Designing a helical minibinder against a DUF309 domain protein

The target is a DUF309 domain-containing protein from unclassified Anaerolineaceae, possibly a single domain of it. Its mostly helical site mixes aromatic side chains with arginines, glutamates and a lysine, so a binder has to cover greasy surface while accommodating charges of both signs. Every structure and outcome described here is computed, and none has been measured.

Target sequence: MTKRKEEVPQEVNDGIRLLNQDQFYEAHEAFETSWRRTQDPSREFYRALLQVSGGFFRLSQGKPQASKEFFTHALKWLALFPSPLLGFNTGILIDDIQKINNEIENGYLDIQELKEMLHLLYKSEMSTQ

Starting binder sequence: NLLTEDELREEAEGALDYYKKEYSEDPGSEDNRDIYEESLADLEEYKKTGDLKKLRMIIMYYH

Here is the predicted structure of the unmutated complex.
Amino acid sequence: MTKRKEEVPQEVNDGIRLLNQDQFYEAHEAFETSWRRTQDPSREFYRALLQVSGGFFRLSQGKPQASKEFFTHALKWLALFPSPLLGFNTGILIDDIQKINNEIENGYLDIQELKEMLHLLYKSEMSTQ
Amino acid sequence: NLLTEDELREEAEGALDYYKKEYSEDPGSEDNRDIYEESLADLEEYKKTGDLKKLRMIIMYYH
Repeated sequence: MTKRKEEVPQEVNDGIRLLNQDQFYEAHEAFETSWRRTQDPSREFYRALLQVSGGFFRLSQGKPQASKEFFTHALKWLALFPSPLLGFNTGILIDDIQKINNEIENGYLDIQELKEMLHLLYKSEMSTQ
Repeated sequence: NLLTEDELREEAEGALDYYKKEYSEDPGSEDNRDIYEESLADLEEYKKTGDLKKLRMIIMYYH
């Protein structure tokens, strides 16, 4: 439940804010920065986040098959981690991404509704308290 | 992003080589064709405008 902003790079907080603002490309860049800067194994969690952002970016370009590839790669990297990790409920995140991929596979491509299925990120501002 | 423009060009070139290889090995794949052709178009746009965002788009799928 309690989150500490200081436990993740600032670029992660920026990326989450940008995702909530539908700025998917910019969110991807922020998460990629955190991935490139981080040397410990938790870096692959940031890789999962950049792939979630890339998935939504490809959806916004009308490329649903490419989007599914990004989301599938995100699931691969998230599977490496226990839940919770760094204040995120990775179990819920995995479930959300699986549901998003299922909807895309079934031809449902409304990006705003798919984004709303990603519950953790809509509560994603890290607590500063 | 932490990369210099030269480093971005180098990563984008590596990504393009990878996409070309994937497309050549499965030429019936619409996804492999689209990724490669879109990346070539992004490279051409970068050459015309200097827009580093285009290099980053080429690299994006590679990760």

The binder is a 63-residue minibinder with three helices. Its third helix lies against the target's Y25, H28, F57 and F70, its second faces the target's R58, K63 and E69, and its N-terminal region meets the target's R36 and R37. Mutations always refer to the binder. Each candidate is made from the best design so far and compared with it.

The first candidate is Y61H, at a third-helix tyrosine that rests on the target's A66, E69 and F70. Predicted affinity is essentially unchanged, and the starting design stays. The histidine keeps the contact with the target's F70, and both touches and hydrogen-bonds to its R58. The new polar contact may roughly offset the packing given up.

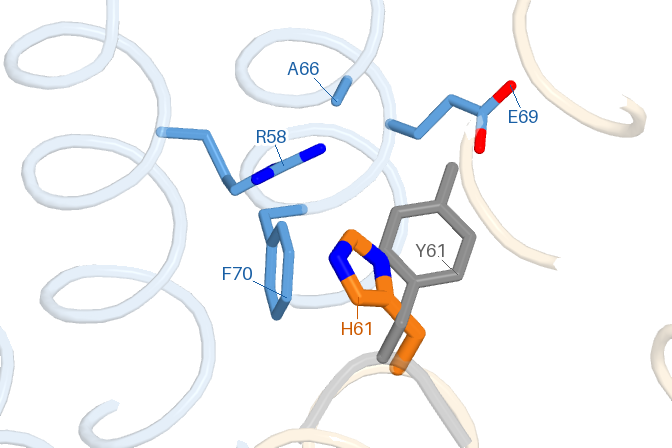
Y61H beside the target's R58, A66, E69 and F70, with the old side chain in gray, the new one in orange and target residues in blue. Each close-up shows one of several predicted models, with close polar atoms joined by dashes; the text counts only contacts that most of the models share.

E38Y/K53L/I59V alters a glutamate that forms salt bridges with the target's R58 and K63, a lysine lying against its Y25, and an isoleucine that only grazes its R36. The result is a large predicted loss. The complex cannot be modelled reliably, so the new contacts are unknown. Removing the acid from between two positive charges is a plausible cause, though the mutations cannot be separated.

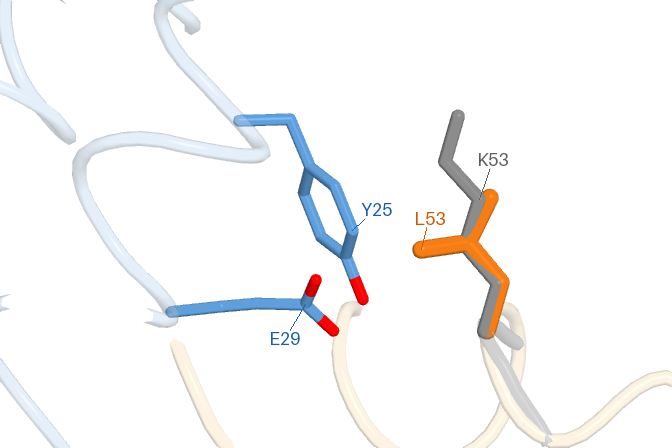
K53L overlaid on the earlier design's pose, near the target's Y25 and E29.

R56K/I59V/M60I stays within the third helix. The binder's R56 pairs with the target's E29, I59 brushes the target's R36, and M60 nestles among the target's Y25, H28, F57 and F70. The combination is predicted to impair binding, and its pose is uncertain. Lysine preserves the charge, so suspicion falls more on isoleucine, which branches close to the backbone and lacks methionine's flexible reach.

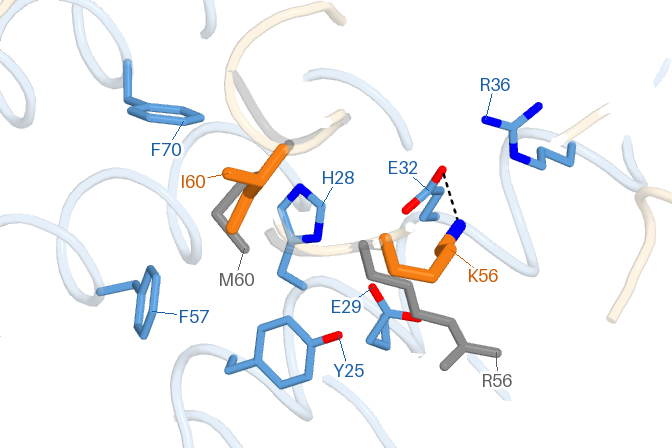
M60I and R56K with the target's Y25, H28, E29, F57 and F70.

In L3F/E11S/E38D/K53S, the original L3 lies against the target's R36 and E11 forms a salt bridge with that same arginine. The binder's E38 pairs with the target's R58 and K63, and K53 touches the target's Y25. Predicted affinity falls sharply, with no dependable pose. Serine cannot replace the charge at position 11, and aspartate may be too short at 38, but either explanation is an inference.

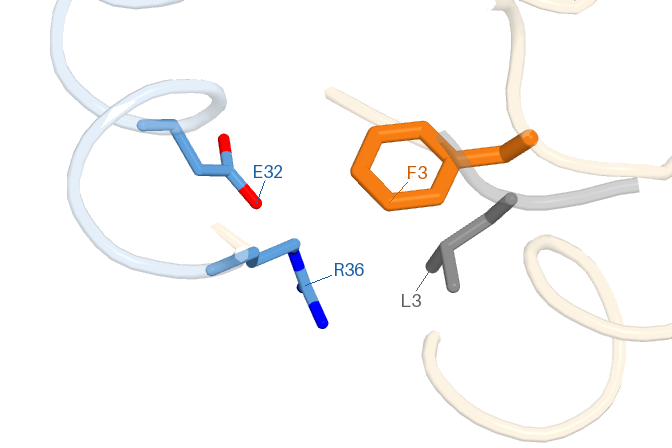
L3F placed on the earlier design's pose, beside the target's E32 and R36.

M60A cuts back the methionine that sits among the target's Y25, H28, F57 and F70. This is predicted to destabilize the complex severely, and the binder no longer finds a well-defined position. Here the effect belongs to a single mutation. Alanine suits a helix, so the likely problem is that its methyl group leaves the space between the aromatic rings unfilled.

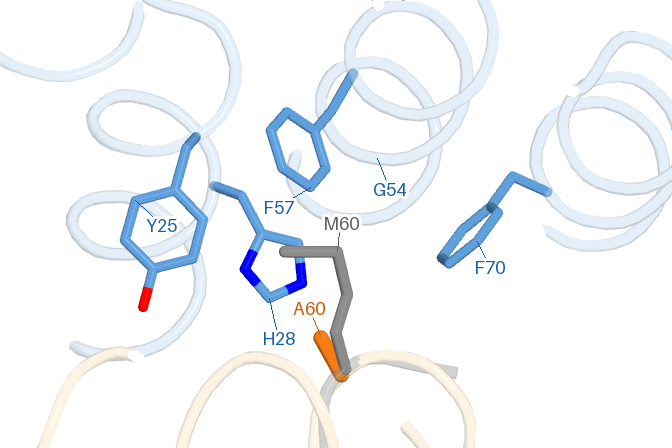
M60A superimposed on the earlier design's pose, among the target's Y25, H28, F57 and F70.

D31N changes a second-helix aspartate that sits close to the target's E69, another negative charge. It brings a predicted gain and becomes the best design so far. The asparagine hydrogen-bonds to the target's E69 and rests against its Q65. An amide is nearly the same size as the acid but is neutral and can donate a hydrogen bond, so it probably turns a repulsion into an attraction.

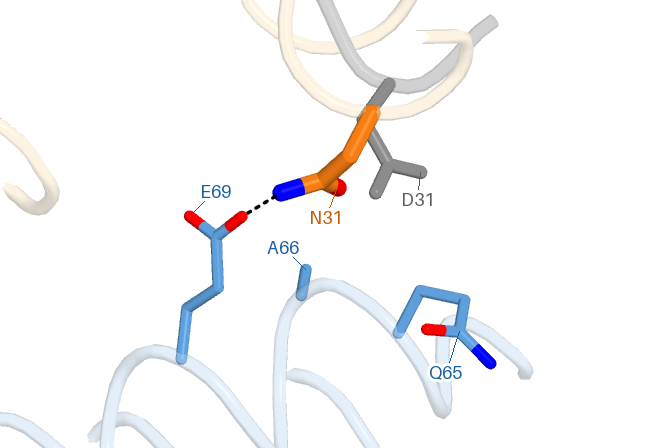
D31N next to the target's Q65, A66 and E69.

On that background comes I35T/K53P/R56I. The binder's I35 has no consistent contact with the target, whereas K53 touches the target's Y25 and R56 pairs with its E29. The set is expected to hurt badly, and no trustworthy pose emerges. Isoleucine cannot form the salt bridge, and proline may distort the third helix; either could contribute.

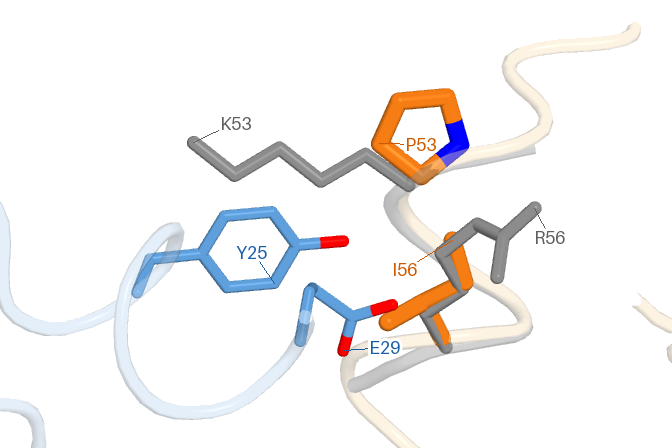
R56I and K53P overlaid on the earlier design's pose, near the target's Y25 and E29.

N1I/E11W/I35L replaces the N-terminal asparagine, which hydrogen-bonds to the target's E29, the glutamate paired with the target's R36, and an isoleucine with no lasting target contact. A large predicted loss follows, leaving the binder's placement unresolved. The new side chains at positions 1 and 11 cannot reproduce the old polar interactions, which may explain the loss.

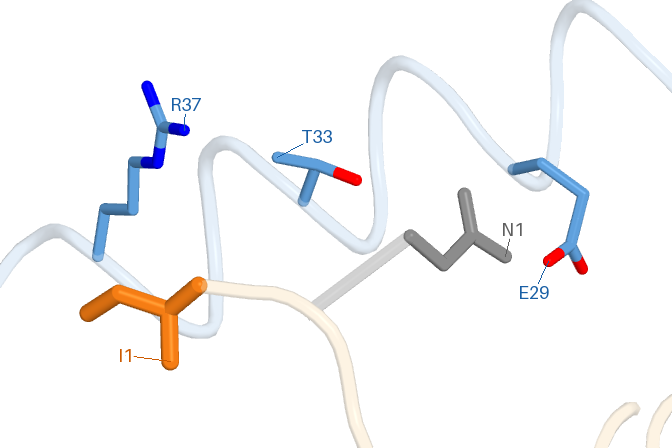
N1I set on the earlier design's pose, with the target's E29, T33 and R37.

L2I/Y61H/H63L changes both ends of the chain. In the best design so far, L2 touches the target's T33 and R37, and Y61 touches its R58, A66 and F70. The C-terminal H63 lies on the target's W35, hydrogen-bonds to its R36, and makes backbone hydrogen bonds to its R47 and Q51. Predicted affinity rises markedly, and all three mutations are carried forward.

The binder's I2 now contacts the target's R36 and R37, while H61 hydrogen-bonds to the target's R58 and stays against its A66 and F70. The new L63 fits against the target's E32, W35 and L50, keeping the backbone bond to its R47. The binder's unchanged D34 also gains a salt bridge with the target's K63. Better hydrophobic packing by the terminal leucine is an attractive explanation, since Y61H alone made little difference earlier, but no candidate isolates it.

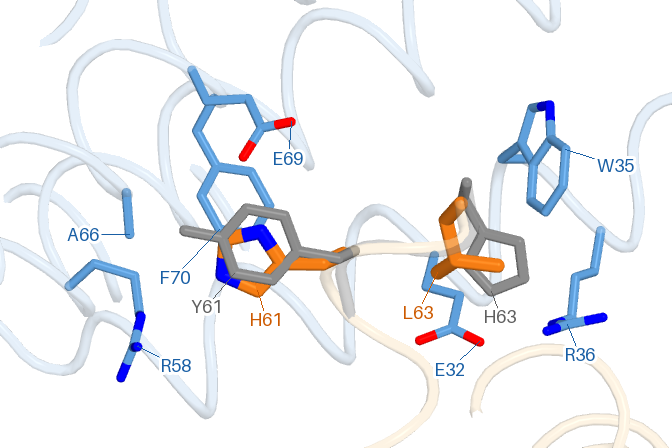
H63L and Y61H with the target's E32, W35, R36, R58 and F70.

E38K reverses the charge of the binder glutamate that pairs with the target's R58 and K63. It is predicted to impair binding drastically, and no credible pose is found. The lysine would remove the attraction and bring a positive charge up to two others. As a lone substitution, it is direct evidence that position 38 matters in the modelled complex.

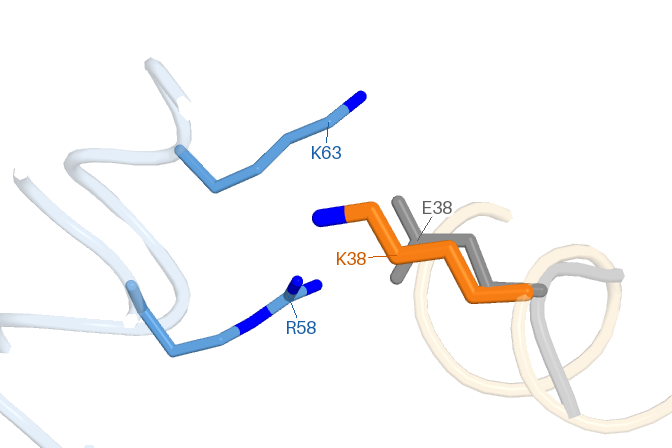
E38K overlaid on the earlier design's pose, facing the target's R58 and K63.

R33K exchanges a second-helix arginine that makes no regular contact with the target. Predicted affinity holds about level, and the mutation is not kept. The lysine does not engage the target either, as might be expected of a conservative swap outside the interface. A backbone hydrogen bond appears between the binder's L63 and the target's Q51, without evident benefit.

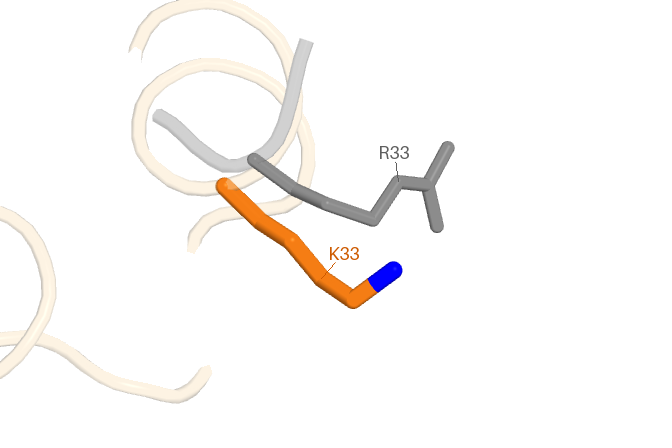
R33K, with no target residue near enough to be drawn.

L3E puts an acid in place of the loop leucine that leans on the target's R36. The outcome is a predicted loss. The glutamate still touches that arginine and even forms a salt bridge with it, but the binder's neighbouring I2 loses its own contact there. An exposed ion pair may be worth less than the nonpolar packing it disturbs, particularly as the binder's E11 already offers this arginine a countercharge.

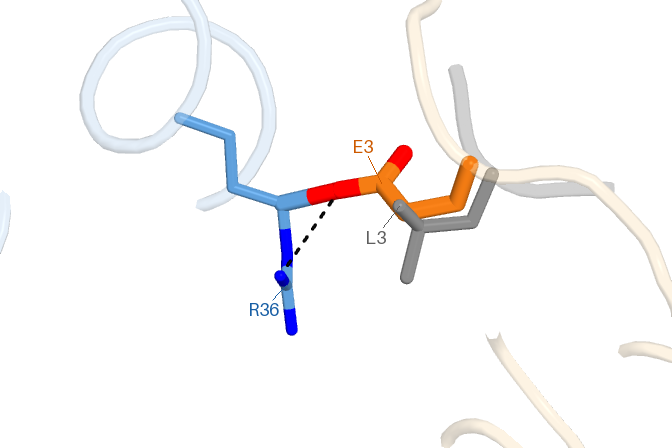
L3E beside the target's R36.

D17E/D42N/R56K/M57L changes two aspartates with no persistent target contacts, the arginine paired with the target's E29, and a methionine lying against the target's Y25 and F57. Together they are predicted to improve binding, and this becomes the best design so far. The binder's K56 keeps the salt bridge, L57 touches the same aromatic rings, and E17 and N42 remain clear of the target. These contacts do not explain the gain, and no single mutation can be credited. Lysine is evidently acceptable at 56, which adds to the suspicion of M60I in the earlier R56K/I59V/M60I.

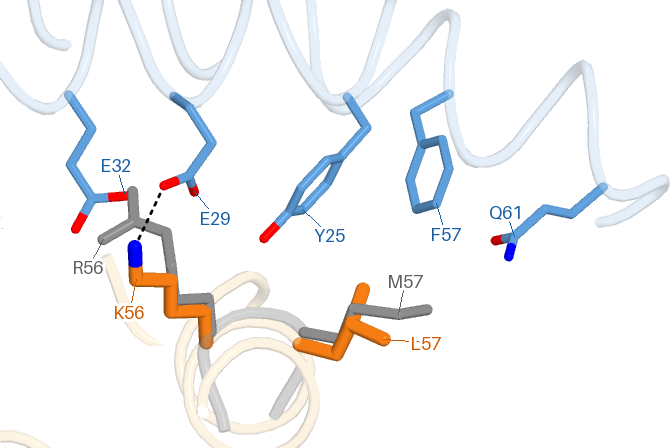
M57L and R56K near the target's Y25, E29 and F57.

L3E is then tried on this new background, where the leucine still rests on the target's R36. This time predicted affinity falls steeply. The glutamate makes no sustained contact with the target, so the leucine's packing is lost with nothing in return. Both backgrounds suggest that a hydrophobic side chain serves better here than an acid, despite the nearby positive charge.

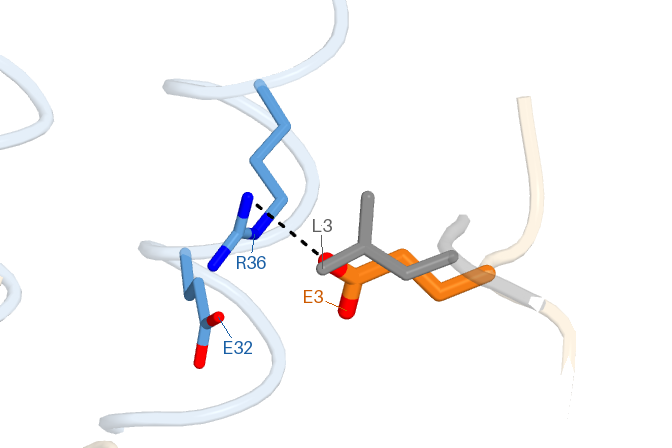
L3E with the target's E32 and R36.

L3Q/E38H/I59A/M60G involves the binder's L3 and I59, which touch the target's R36 firmly and lightly respectively. It also changes E38, the partner of the target's R58 and K63, and M60, which contacts the target's H28, F57 and F70. The candidate is predicted to destabilize the complex greatly, and its geometry remains uncertain. Glycine removes even more than alanine did at position 60, and histidine lacks the negative charge at 38, so there is more than one likely cause.

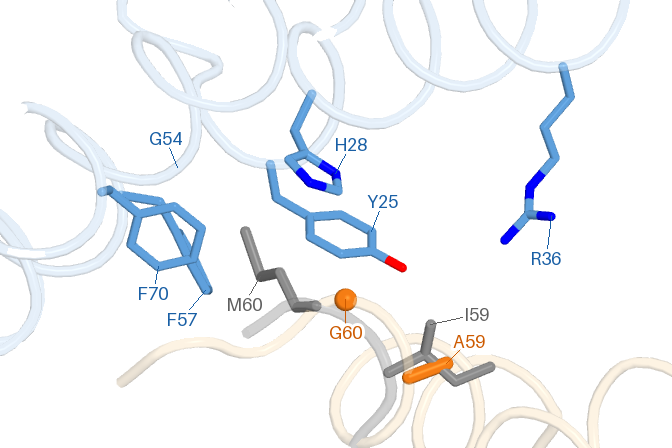
M60G and I59A placed on the earlier design's pose, near the target's H28, R36, F57 and F70.

E11D/E38L/K53I/L63F alters the glutamates that pair with the target's R36 and with its R58 and K63, plus the lysine on the target's Y25. It also replaces the terminal leucine, which sits against the target's E32, W35 and L50 and bonds to its R47 through the backbone. The changes are expected to hurt considerably, and they yield no reliable model of the complex. Phenylalanine may be too bulky, but losing the acid at 38 could be enough by itself.

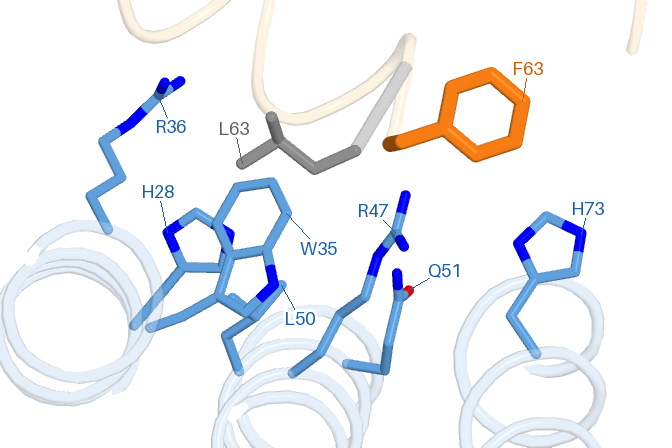
L63F overlaid on the earlier design's pose, among the target's W35, R47, L50 and Q51.

E11D/E38R/L63Y revisits the binder's E11, paired with the target's R36; E38, paired with the target's R58 and K63; and L63, seated by the target's E32, W35 and L50. There is a large predicted loss, with the pose again in doubt. Arginine repeats the charge reversal of E38K and is the leading suspect. That makes this candidate weak evidence about aspartate at 11 or an aromatic ring at 63.

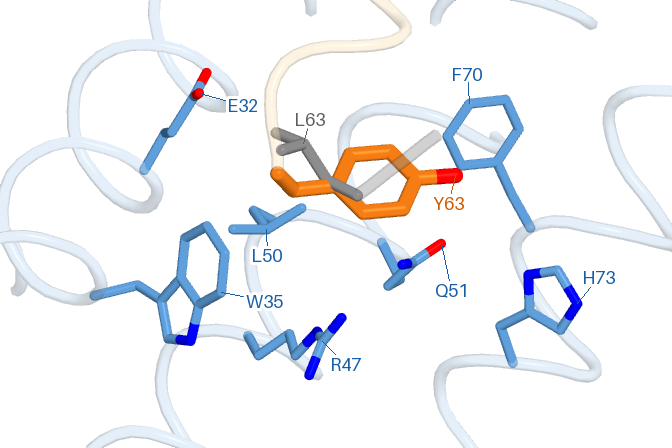
L63Y with the target's E32, W35, R47 and L50.

K56Y/I59K/M60H replaces the lysine paired with the target's E29, the isoleucine at the edge of its R36, and the methionine against its H28, F57 and F70. Predicted affinity drops a long way, and the binder cannot be placed with confidence. Tyrosine gives up the salt bridge, lysine brings a like charge toward the target's R36, and a rigid, polar histidine probably fits the aromatic patch poorly. Their separate effects are unknown.

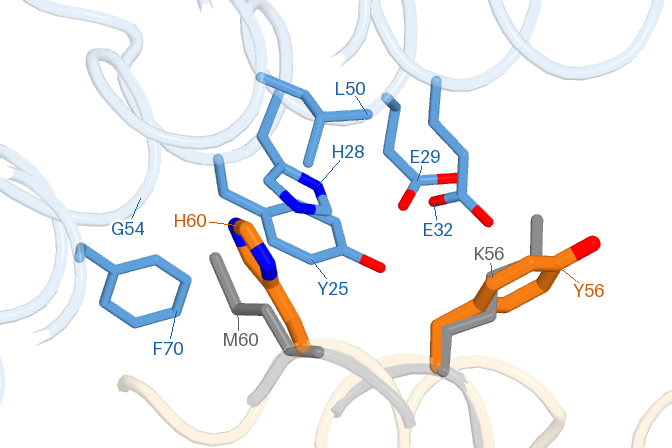
M60H and K56Y superimposed on the earlier design's pose, near the target's Y25, H28, E29 and F70.

L3W/K56T/M60H changes the leucine on the target's R36, the lysine paired with its E29, and the methionine among its H28, F57 and F70. This is predicted to impair binding severely and gives no convincing pose. Like the preceding candidate, it combines histidine at 60 with an uncharged residue at 56, so the same causes may apply, and the effect of tryptophan at 3 cannot be read.

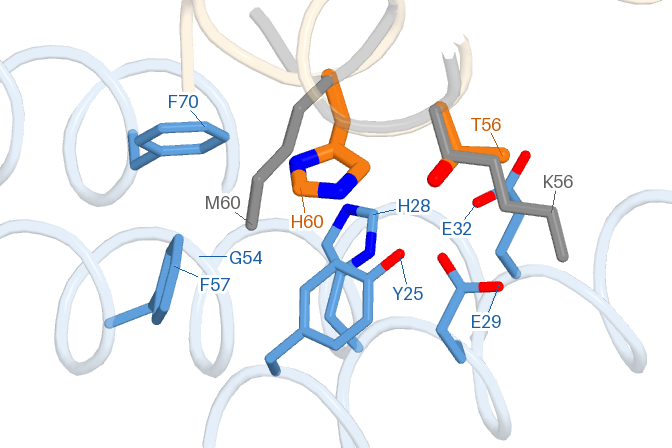
M60H and K56T set on the earlier design's pose, with the target's H28, E29, F57 and F70.

The best design overall carries L2I/D17E/D31N/D42N/R56K/M57L/Y61H/H63L. It shows a large predicted gain over the start, and its interface is modelled with confidence.

Final binder sequence: NILTEDELREEAEGALEYYKKEYSEDPGSENNRDIYEESLANLEEYKKTGDLKKLKLIIMHYL

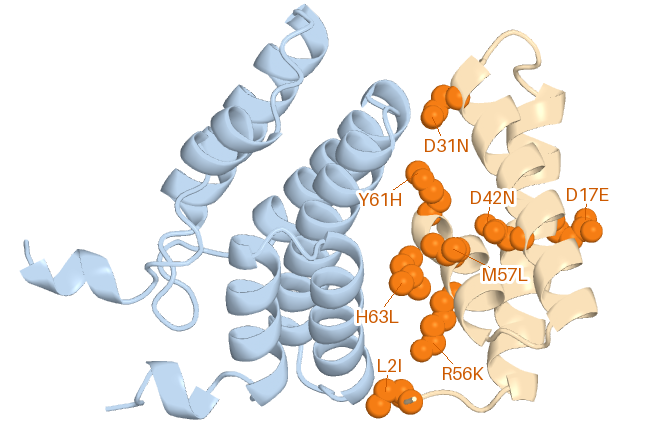
The whole final complex, with the target in pale blue, the binder in pale orange and the side chains that differ from the start as orange spheres.

The predictions favor a binder that fills the target's aromatic patch and matches the charges around it. Single mutations give the firmest guidance. Binder position 60 favors methionine against the target's H28, F57 and F70, and position 38 favors glutamate facing the target's R58 and K63; every candidate that changes either has lower predicted affinity. Position 31 favors a neutral amide beside the target's E69, and position 3 favors leucine over glutamate against the target's R36.

With less certainty, the predictions favor leucine at binder position 63 against the target's W35 and L50, a nonpolar residue at 57 against its Y25 and F57, and lysine or arginine at 56 for its E29. The best design also has acids at 11 and 34 for the target's R36 and K63, isoleucine at 2 by its R37, and lysine at 53 on its Y25, though none is tested alone. Position 61 accepts tyrosine or histidine. The predictions argue against shrinking the side chain at 60, placing a positive charge at 38 or an acid at 31, and trading the hydrophobic contact at 3 for a salt bridge.